The starting design is a 92-residue minibinder, modelled with its second and third helices lying against a bacterial aspartate-ammonia lyase.

Target sequence, possibly a single domain of the enzyme: MGKLPNNIVGVTGEYLVCAELGKKGILGLLTPKNNPLFDIVATSLDGKRSVAIQVKTMSNDNNQGWKLGKDICIKQNNDNLFVVLVNMKENENDFFIYQYDVLSERVEEVYNKYISTPKKNGSPRKDVNFRWFDFKEFTSDDYLRINNWGILGFD

Starting design: SQEEKNNATIAEYEVELAELEALAEKNFNAAQYKELIAKVRALVDKATAFVQNGAKLTRRLRRVMSRLNEVHSKAQKMVKREEAKERGEPVQ

In silico complex, binder last:
């Protein structure tokens, strides 16, 4: 499959998350596209628990990781706000589930290492408006999040 | 070949995973489930180091990781349930 437009990739990731939630009996509702903080409201069928989920989907022609905006590093202090990182594959998808502030700290750690490490030629790194979160930076704690829907707290 | 060696390593992880999955079905106390969690984390650490040392994160290895996370989540839930049982739970 060739490269998909970025807006299609994003919408596809949101539908994939909603589908996985539905398989677990959790109702996922898409928010309007201009909502700046989350894409999905997920609620238990009895209505007793609802959480907000931001979805970030890696492009289908990319296998290195996610390019995030620098605002991901702004903590929200909300235990019911989550991020699902979607790795879309031909036959199978992977989802990495984080509480928002946990991902914020992880991405900030990765960026601080990058910005504090000189280039190979010794020159300093430039400060940029995006934050890469690539598989090469993943630790065991990141891999413990793969397909780990229990993190959302509906069990 | 390196590919054959990598596949043998993943096969070893699959054997370890199956044992951990079987342990997760046993009736343990909280301390025993915490020990299971430690074993699961140790295997996740091994698989992470394997990838960091150059192995590709293949579909097969991702499935091992996903199943480990299911065992981890189940064991964590069981720790909470067993600790609550040890403290007694209010009925009302």
């Amino acid at each position: 499959m060739g490269k998909l437009p970025n807006n299609i990739v994003g919408v596809t990731g949101e539908y994939l998350v909603c589908a996985e939630l539905g398989k677990k009996g959790i109702l996922g509702l898409l928010t309007p596209k201009n909502n700046p903080l989350f894409d999905i409201v997920a609620t238990s069928l009895d209505g007793k628990r609802s959480v907000a989920i931001q979805v970030k989907t890696m492009s289908n022609d990319n296998n290195q990781g996610w390019k995030l905006g620098k605002d991901i590093c702004i903590k929200q202090n909300n235990d019911n706000l989550f991020v699902v990182l979607v790795n879309m594959k031909e036959n199978e998808n992977d989802f990495f589930i984080y509480q928002y502030d946990v991902l914020s700290e992880r991405v900030e750690e990765v960026y601080n290492k990058y910005i504090s490490t000189p280039k190979k030629n010794g020159s300093p790194r430039k400060d940029v408006n995006f934050r890469w979160f690539d598989f090469k930076e993943f630790t065991s704690d990141d891999y413990l999040r793969i397909n780990n829907w229990g993190i959302l707290g509906f069990d | 070949s390196q590919e054959e060696k990598n596949n043998a390593t993943i096969a070893e992880y699959e054997v370890e995973l199956a044992e951990l999955e079987a342990l997760a079905e046993k009736n343990f106390n909280a301390a025993q489930y915490k020990e299971l969690i430690a074993k699961v984390r140790a295997l996740v650490d091994k698989a992470t180091a394997f990838v960091q040392n150059g192995a590709k994160l293949t579909r097969r290895l991702r499935r091992v990781m996903s199943r480990l996370n299911e065992v981890h989540s189940k064991a964590q839930k069981m720790v909470k349930r067993e600790e609550a049982k040890e403290r007694g739970e209010p009925v009302q």

On binder helix 2, V44 and T48 rest against the target stretch from T139 to L144, while R41 forms a salt bridge with target D141. Binder L57, in the connecting loop, and M65, on helix 3, both lean on target Y143. Binder R62 and R63 pair with the target's acidic D94 and E92. All structures and binding effects described here are computed predictions, not laboratory measurements.

## Mutant 1

Q: What happens with L57->Y in the binder's loop and R59->K on helix 3?

A: The modelled interface improves, and this becomes the working design. Y57 keeps leucine's contact with target Y143 and adds target F135, which binder V51 now touches too. K59, like the arginine before it, only grazes the target. A broader ring beside the target's aromatic residues is a plausible cause, though the two edits are not separated.

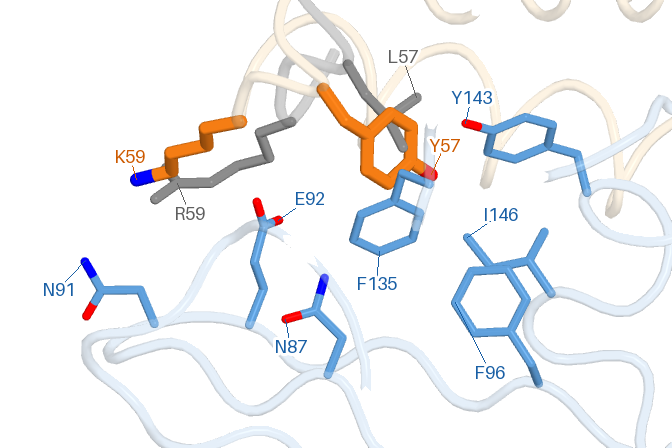
L57->Y and R59->K near target F135, Y143 and E92, with old side chains gray, new ones orange and target residues blue. Dashes in these pictures mark polar contacts in a single prediction; the text goes by what most predictions agree on, which may be fewer bonds.

## Mutant 2

Q: How do V44->Y and D45->N, neighbours on helix 2, fare?

A: The modelled interface deteriorates sharply. In the working design, V44 sits against target S140 and L144, and D45 hydrogen-bonds to S140. The mutant cannot be placed reliably. Tyrosine may be too bulky, or neutral asparagine may be a poorer partner for the serine hydroxyl.

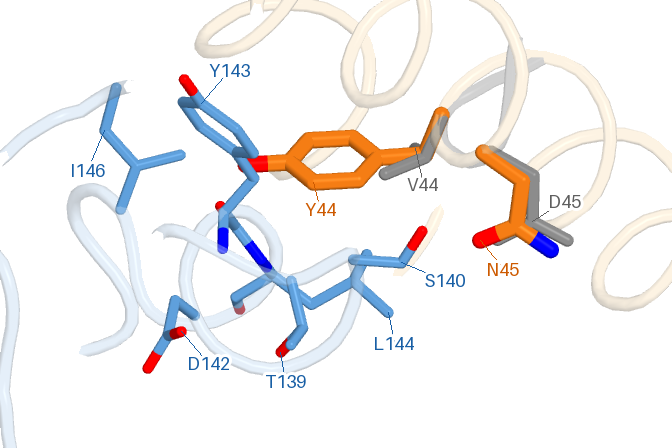
V44->Y and D45->N laid onto the earlier pose, near target S140, Y143 and L144.

## Mutant 3

Q: What about Y57->I in the loop with K59->L on helix 3?

A: The pair is predicted to be very harmful, and no dependable binding arrangement emerges. Isoleucine removes the ring that meets target F135 and Y143, while leucine removes a positive charge near target E92. Either loss could matter.

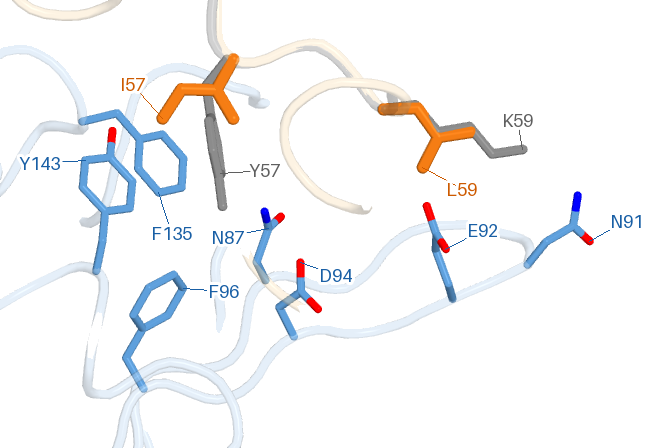
Y57->I and K59->L laid onto the earlier pose, near target F135, Y143 and E92.

## Mutant 4

Q: What does the single loop edit K56->Q do?

A: The modelled interaction gets much stronger, and Q56 joins the working design. The lysine has no consistent target partner, and the neutral glutamine merely brushes target Q64. The contacts do not explain so large a gain.

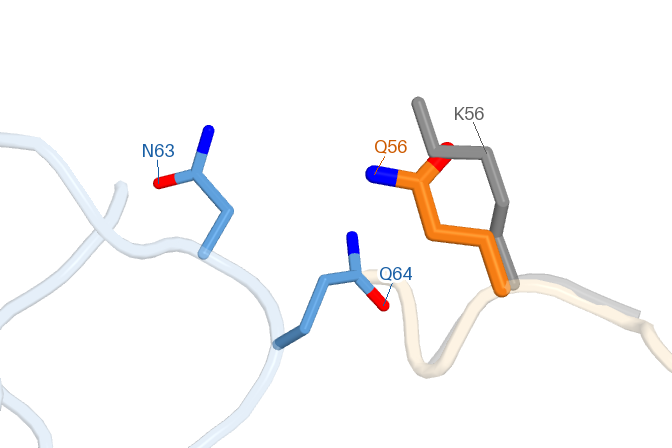
K56->Q beside target N63 and Q64.

## Mutant 5

Q: How does helix 2 respond to V44->W and V51->F?

A: The modelled interaction gets much weaker, leaving the binder's position uncertain. V44 normally meets target S140 and L144, and V51 meets target F135. Large rings may not fit where these compact valines sit, although neither edit can be singled out.

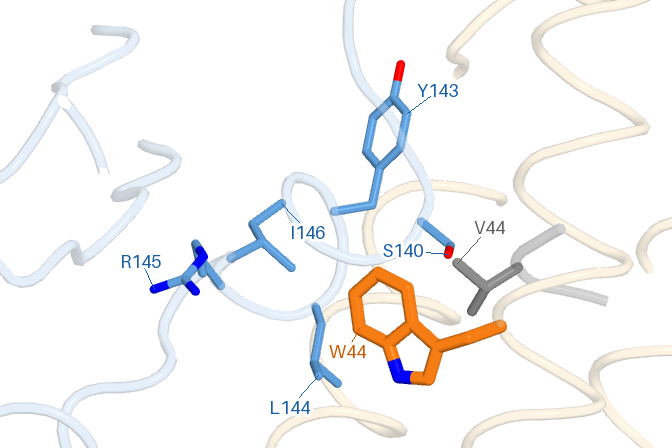
V44->W with target S140, Y143 and L144.

## Mutant 6

Q: And V44->E with V51->E, at the same positions?

A: These edits are predicted to be severely harmful, with no trustworthy placement on the target. Glutamate is costly to pull out of water and probably suits target L144 and F135 poorly. Together with mutant 5, this suggests that at least one of the two sites needs a small, nonpolar side chain.

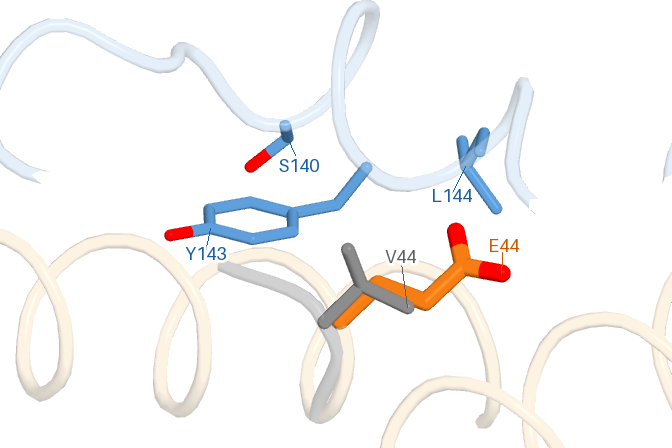
V44->E laid onto the earlier pose, near target S140, Y143 and L144.

## Mutant 7

Q: What follows when Y57->L and K59->R restore two starting residues?

A: The modelled interface deteriorates greatly. L57 touches target F135 and Y143, but binder V51 loses F135. In the working design, K59 lies against target E90 and E92 and hydrogen-bonds to the E90 backbone. R59 instead forms a salt bridge with E92, while binder R63 loses its own. Either rearrangement could contribute.

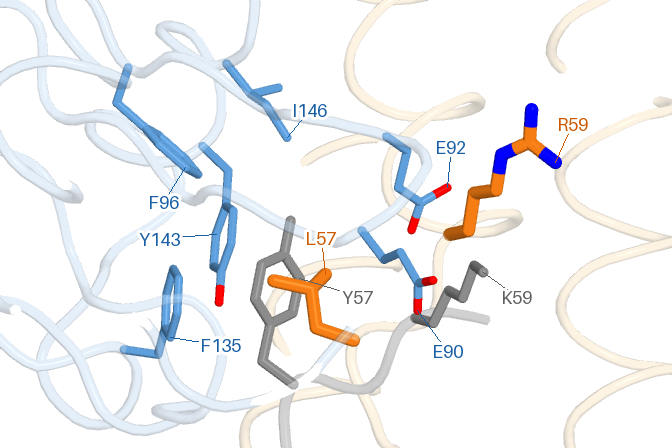
Y57->L and K59->R with target F135, Y143, E90 and E92.

## Mutant 8

Q: What if Y57->L comes with R63->K on helix 3?

A: The modelled interaction becomes far weaker. The salt bridge from binder R63 to target E92 dwindles to a faint touch with lysine. L57 still reaches target F135 and Y143, but binder V51 again loses F135, and new contacts with target I146 do not compensate. The repetition suggests that a ring at position 57 helps seat V51.

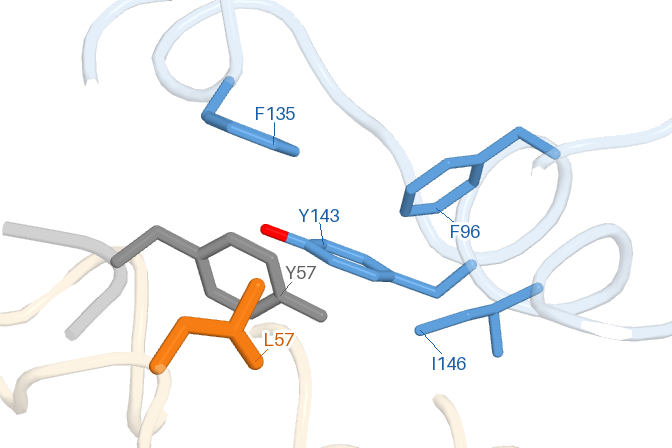
Y57->L among target F96, F135, Y143 and I146.

## Mutant 9

Q: What is the effect of Q52->D on helix 2 plus K59->H on helix 3?

A: The combination is predicted to be very harmful, and the binder finds no convincing position. Both original side chains hydrogen-bond to the target backbone, Q52 at F138 and K59 at E90. Aspartate is shorter than glutamine and cannot normally donate a hydrogen bond, while histidine lacks lysine's reach and steady charge. Either bond may therefore be lost.

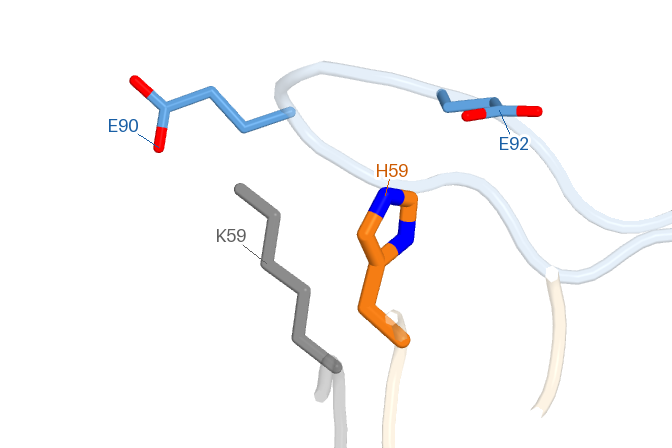
K59->H beside target E90 and E92.

## Mutant 10

Q: How do Q52->V on helix 2 and H72->A on helix 3 turn out?

A: The modelled interface deteriorates badly, with no reliable pose to inspect. Valine's side chain cannot reproduce the hydrogen bond to target F138, and alanine offers little to replace histidine against target L144. Losing Q52 is a common thread with mutant 9, but a second edit clouds both cases.

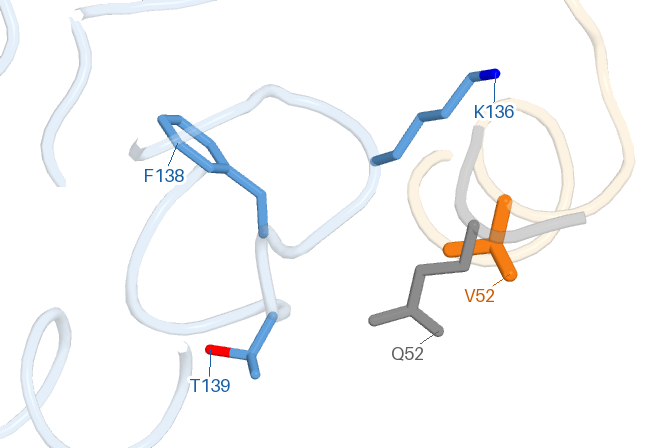
Q52->V near target K136, F138 and T139.

## Mutant 11

Q: What does M65->F, on helix 3, do alone?

A: The modelled interaction gets much weaker. F65 retains methionine's contact with target Y143 and adds target I146, so the contacts do not account for the drop. Perhaps a rigid ring fits these particular surroundings less easily than a flexible chain.

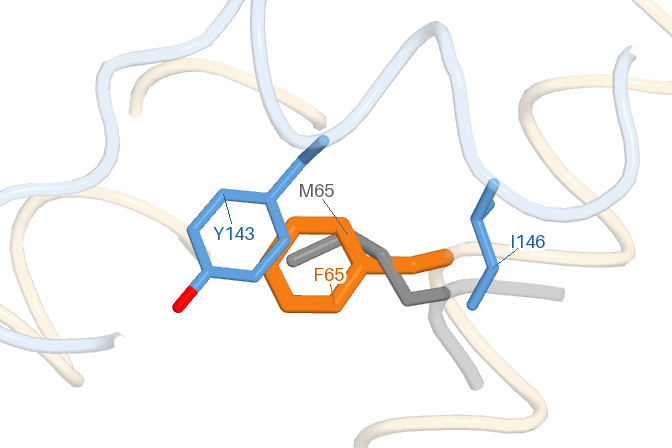
M65->F beside target Y143 and I146.

## Mutant 12

Q: What comes of R62->S and N69->Q, both on helix 3?

A: The modelled interface improves, and both edits enter the working design. R62 had hydrogen bonds to the backbone of target K89 and E92 and a salt bridge with target D94. The small S62 simply hydrogen-bonds to D94, while binder K59 picks up the salt bridge and the E92 backbone bond, apparently using the vacated space.

At position 69, the longer glutamine trades a backbone hydrogen bond at target L144 for one at I146, and rests against L144, I146 and N148. The gain could come from either edit or both.

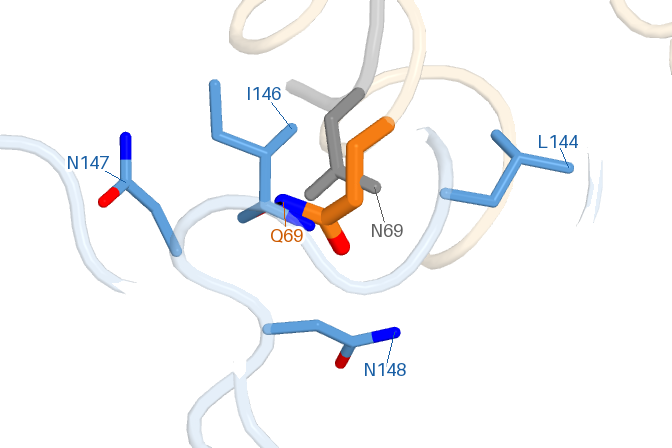
N69->Q with target L144, I146, N147 and N148.

## Mutant 13

Q: How does the design take E19->G on helix 1 and Y57->F in the loop?

A: The pair is predicted to be harmless, with no real gain, so the working design stays. Position 19 has no lasting target contact in either form. F57 meets target F135 and Y143 as tyrosine does, suggesting that the ring matters more than its hydroxyl.

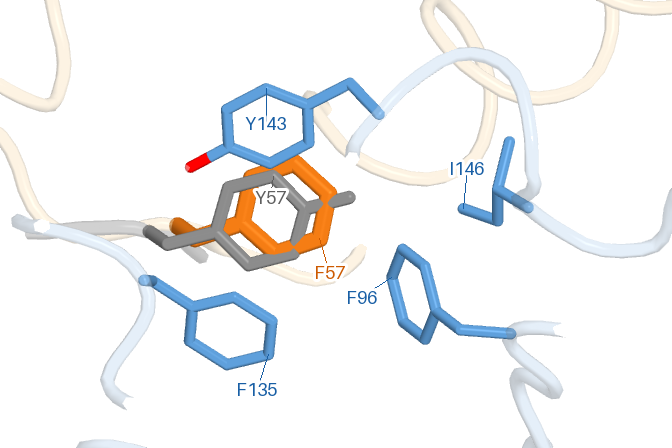
Y57->F among target F96, F135, Y143 and I146.

## Mutant 14

Q: What happens when helix 3 receives K59->R and M65->F together?

A: The modelled interaction is about unchanged, and neither edit is kept. R59 loses lysine's hydrogen bonds to the target backbone but keeps the salt bridge with target D94 and adds one with E92. F65 touches target Y143 and I146, as M65 now does. The contrast with mutant 11 suggests that phenylalanine's effect depends on its neighbours, here R59, S62 and Q69.

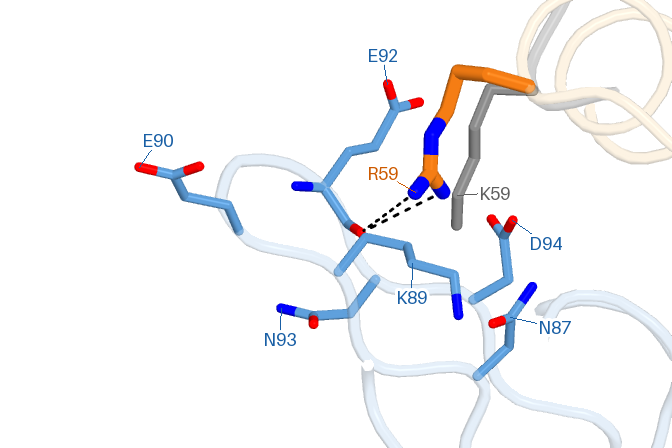
K59->R near target K89, E90, E92 and D94.

## Mutant 15

Q: What about Q56->I in the loop with S62->A on helix 3?

A: The modelled interface holds roughly steady, and the working design is retained. I56 gives up glutamine's fleeting touch on target N63, and A62 loses the hydrogen bond to target D94. Binder K59 slips away from target E90 and E92, while binder R63 gains contact with E92 and a salt bridge with D94, which may compensate.

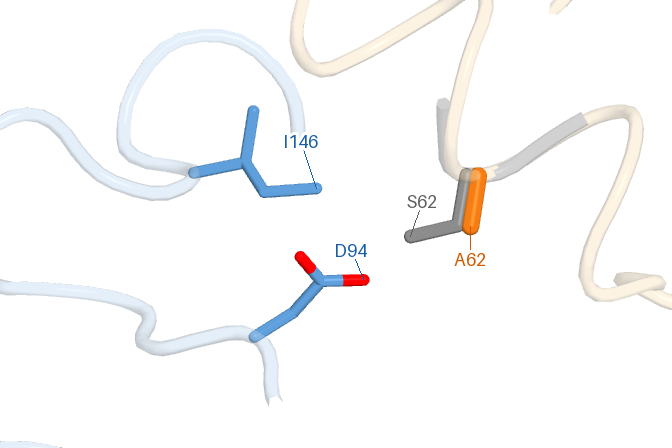
S62->A beside target D94 and I146.

## What the predictions favor

The best design is mutant 12, carrying K56->Q, L57->Y, R59->K, R62->S and N69->Q. Its modelled interface is much improved over the start and is predicted with confidence.

Final sequence: SQEEKNNATIAEYEVELAELEALAEKNFNAAQYKELIAKVRALVDKATAFVQNGAQYTKRLSRVMSRLQEVHSKAQKMVKREEAKERGEPVQ

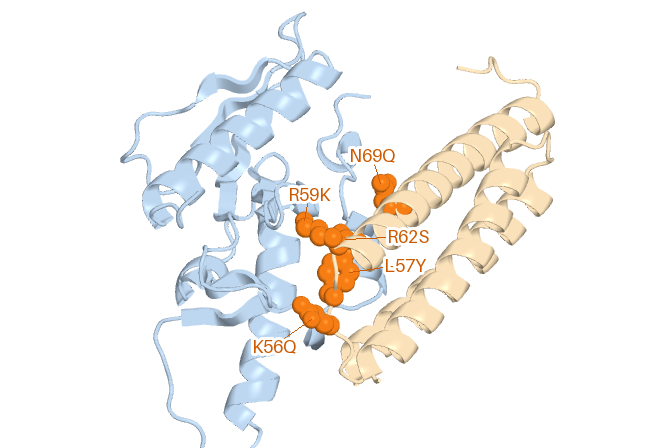
The final complex, with the target pale blue, the binder pale orange and side chains that differ from the start as orange spheres.

The predictions favor a binder that covers target F135, Y143, L144 and I146. That appears to call for an aromatic ring at binder position 57, compact valines at 44 and 51, and methionine as the safer choice at 65, with T48 and H72 alongside.

Polar contacts surround this patch. Binder D45 and T48 hydrogen-bond to target S140, and binder Q52 and Q69 reach the target backbone. Long, positive side chains at 59 and 63 suit target E92 and D94, while a small residue at 62 seems to leave them room. Position 56 favors glutamine over lysine and appears to tolerate uncharged isoleucine too.

The predictions argue against bulky or acidic residues at 44 and 51 together, aliphatic residues at 57, and giving up Q52 or the positive charge at 59. These warnings come from paired edits, so each position's share remains an inference.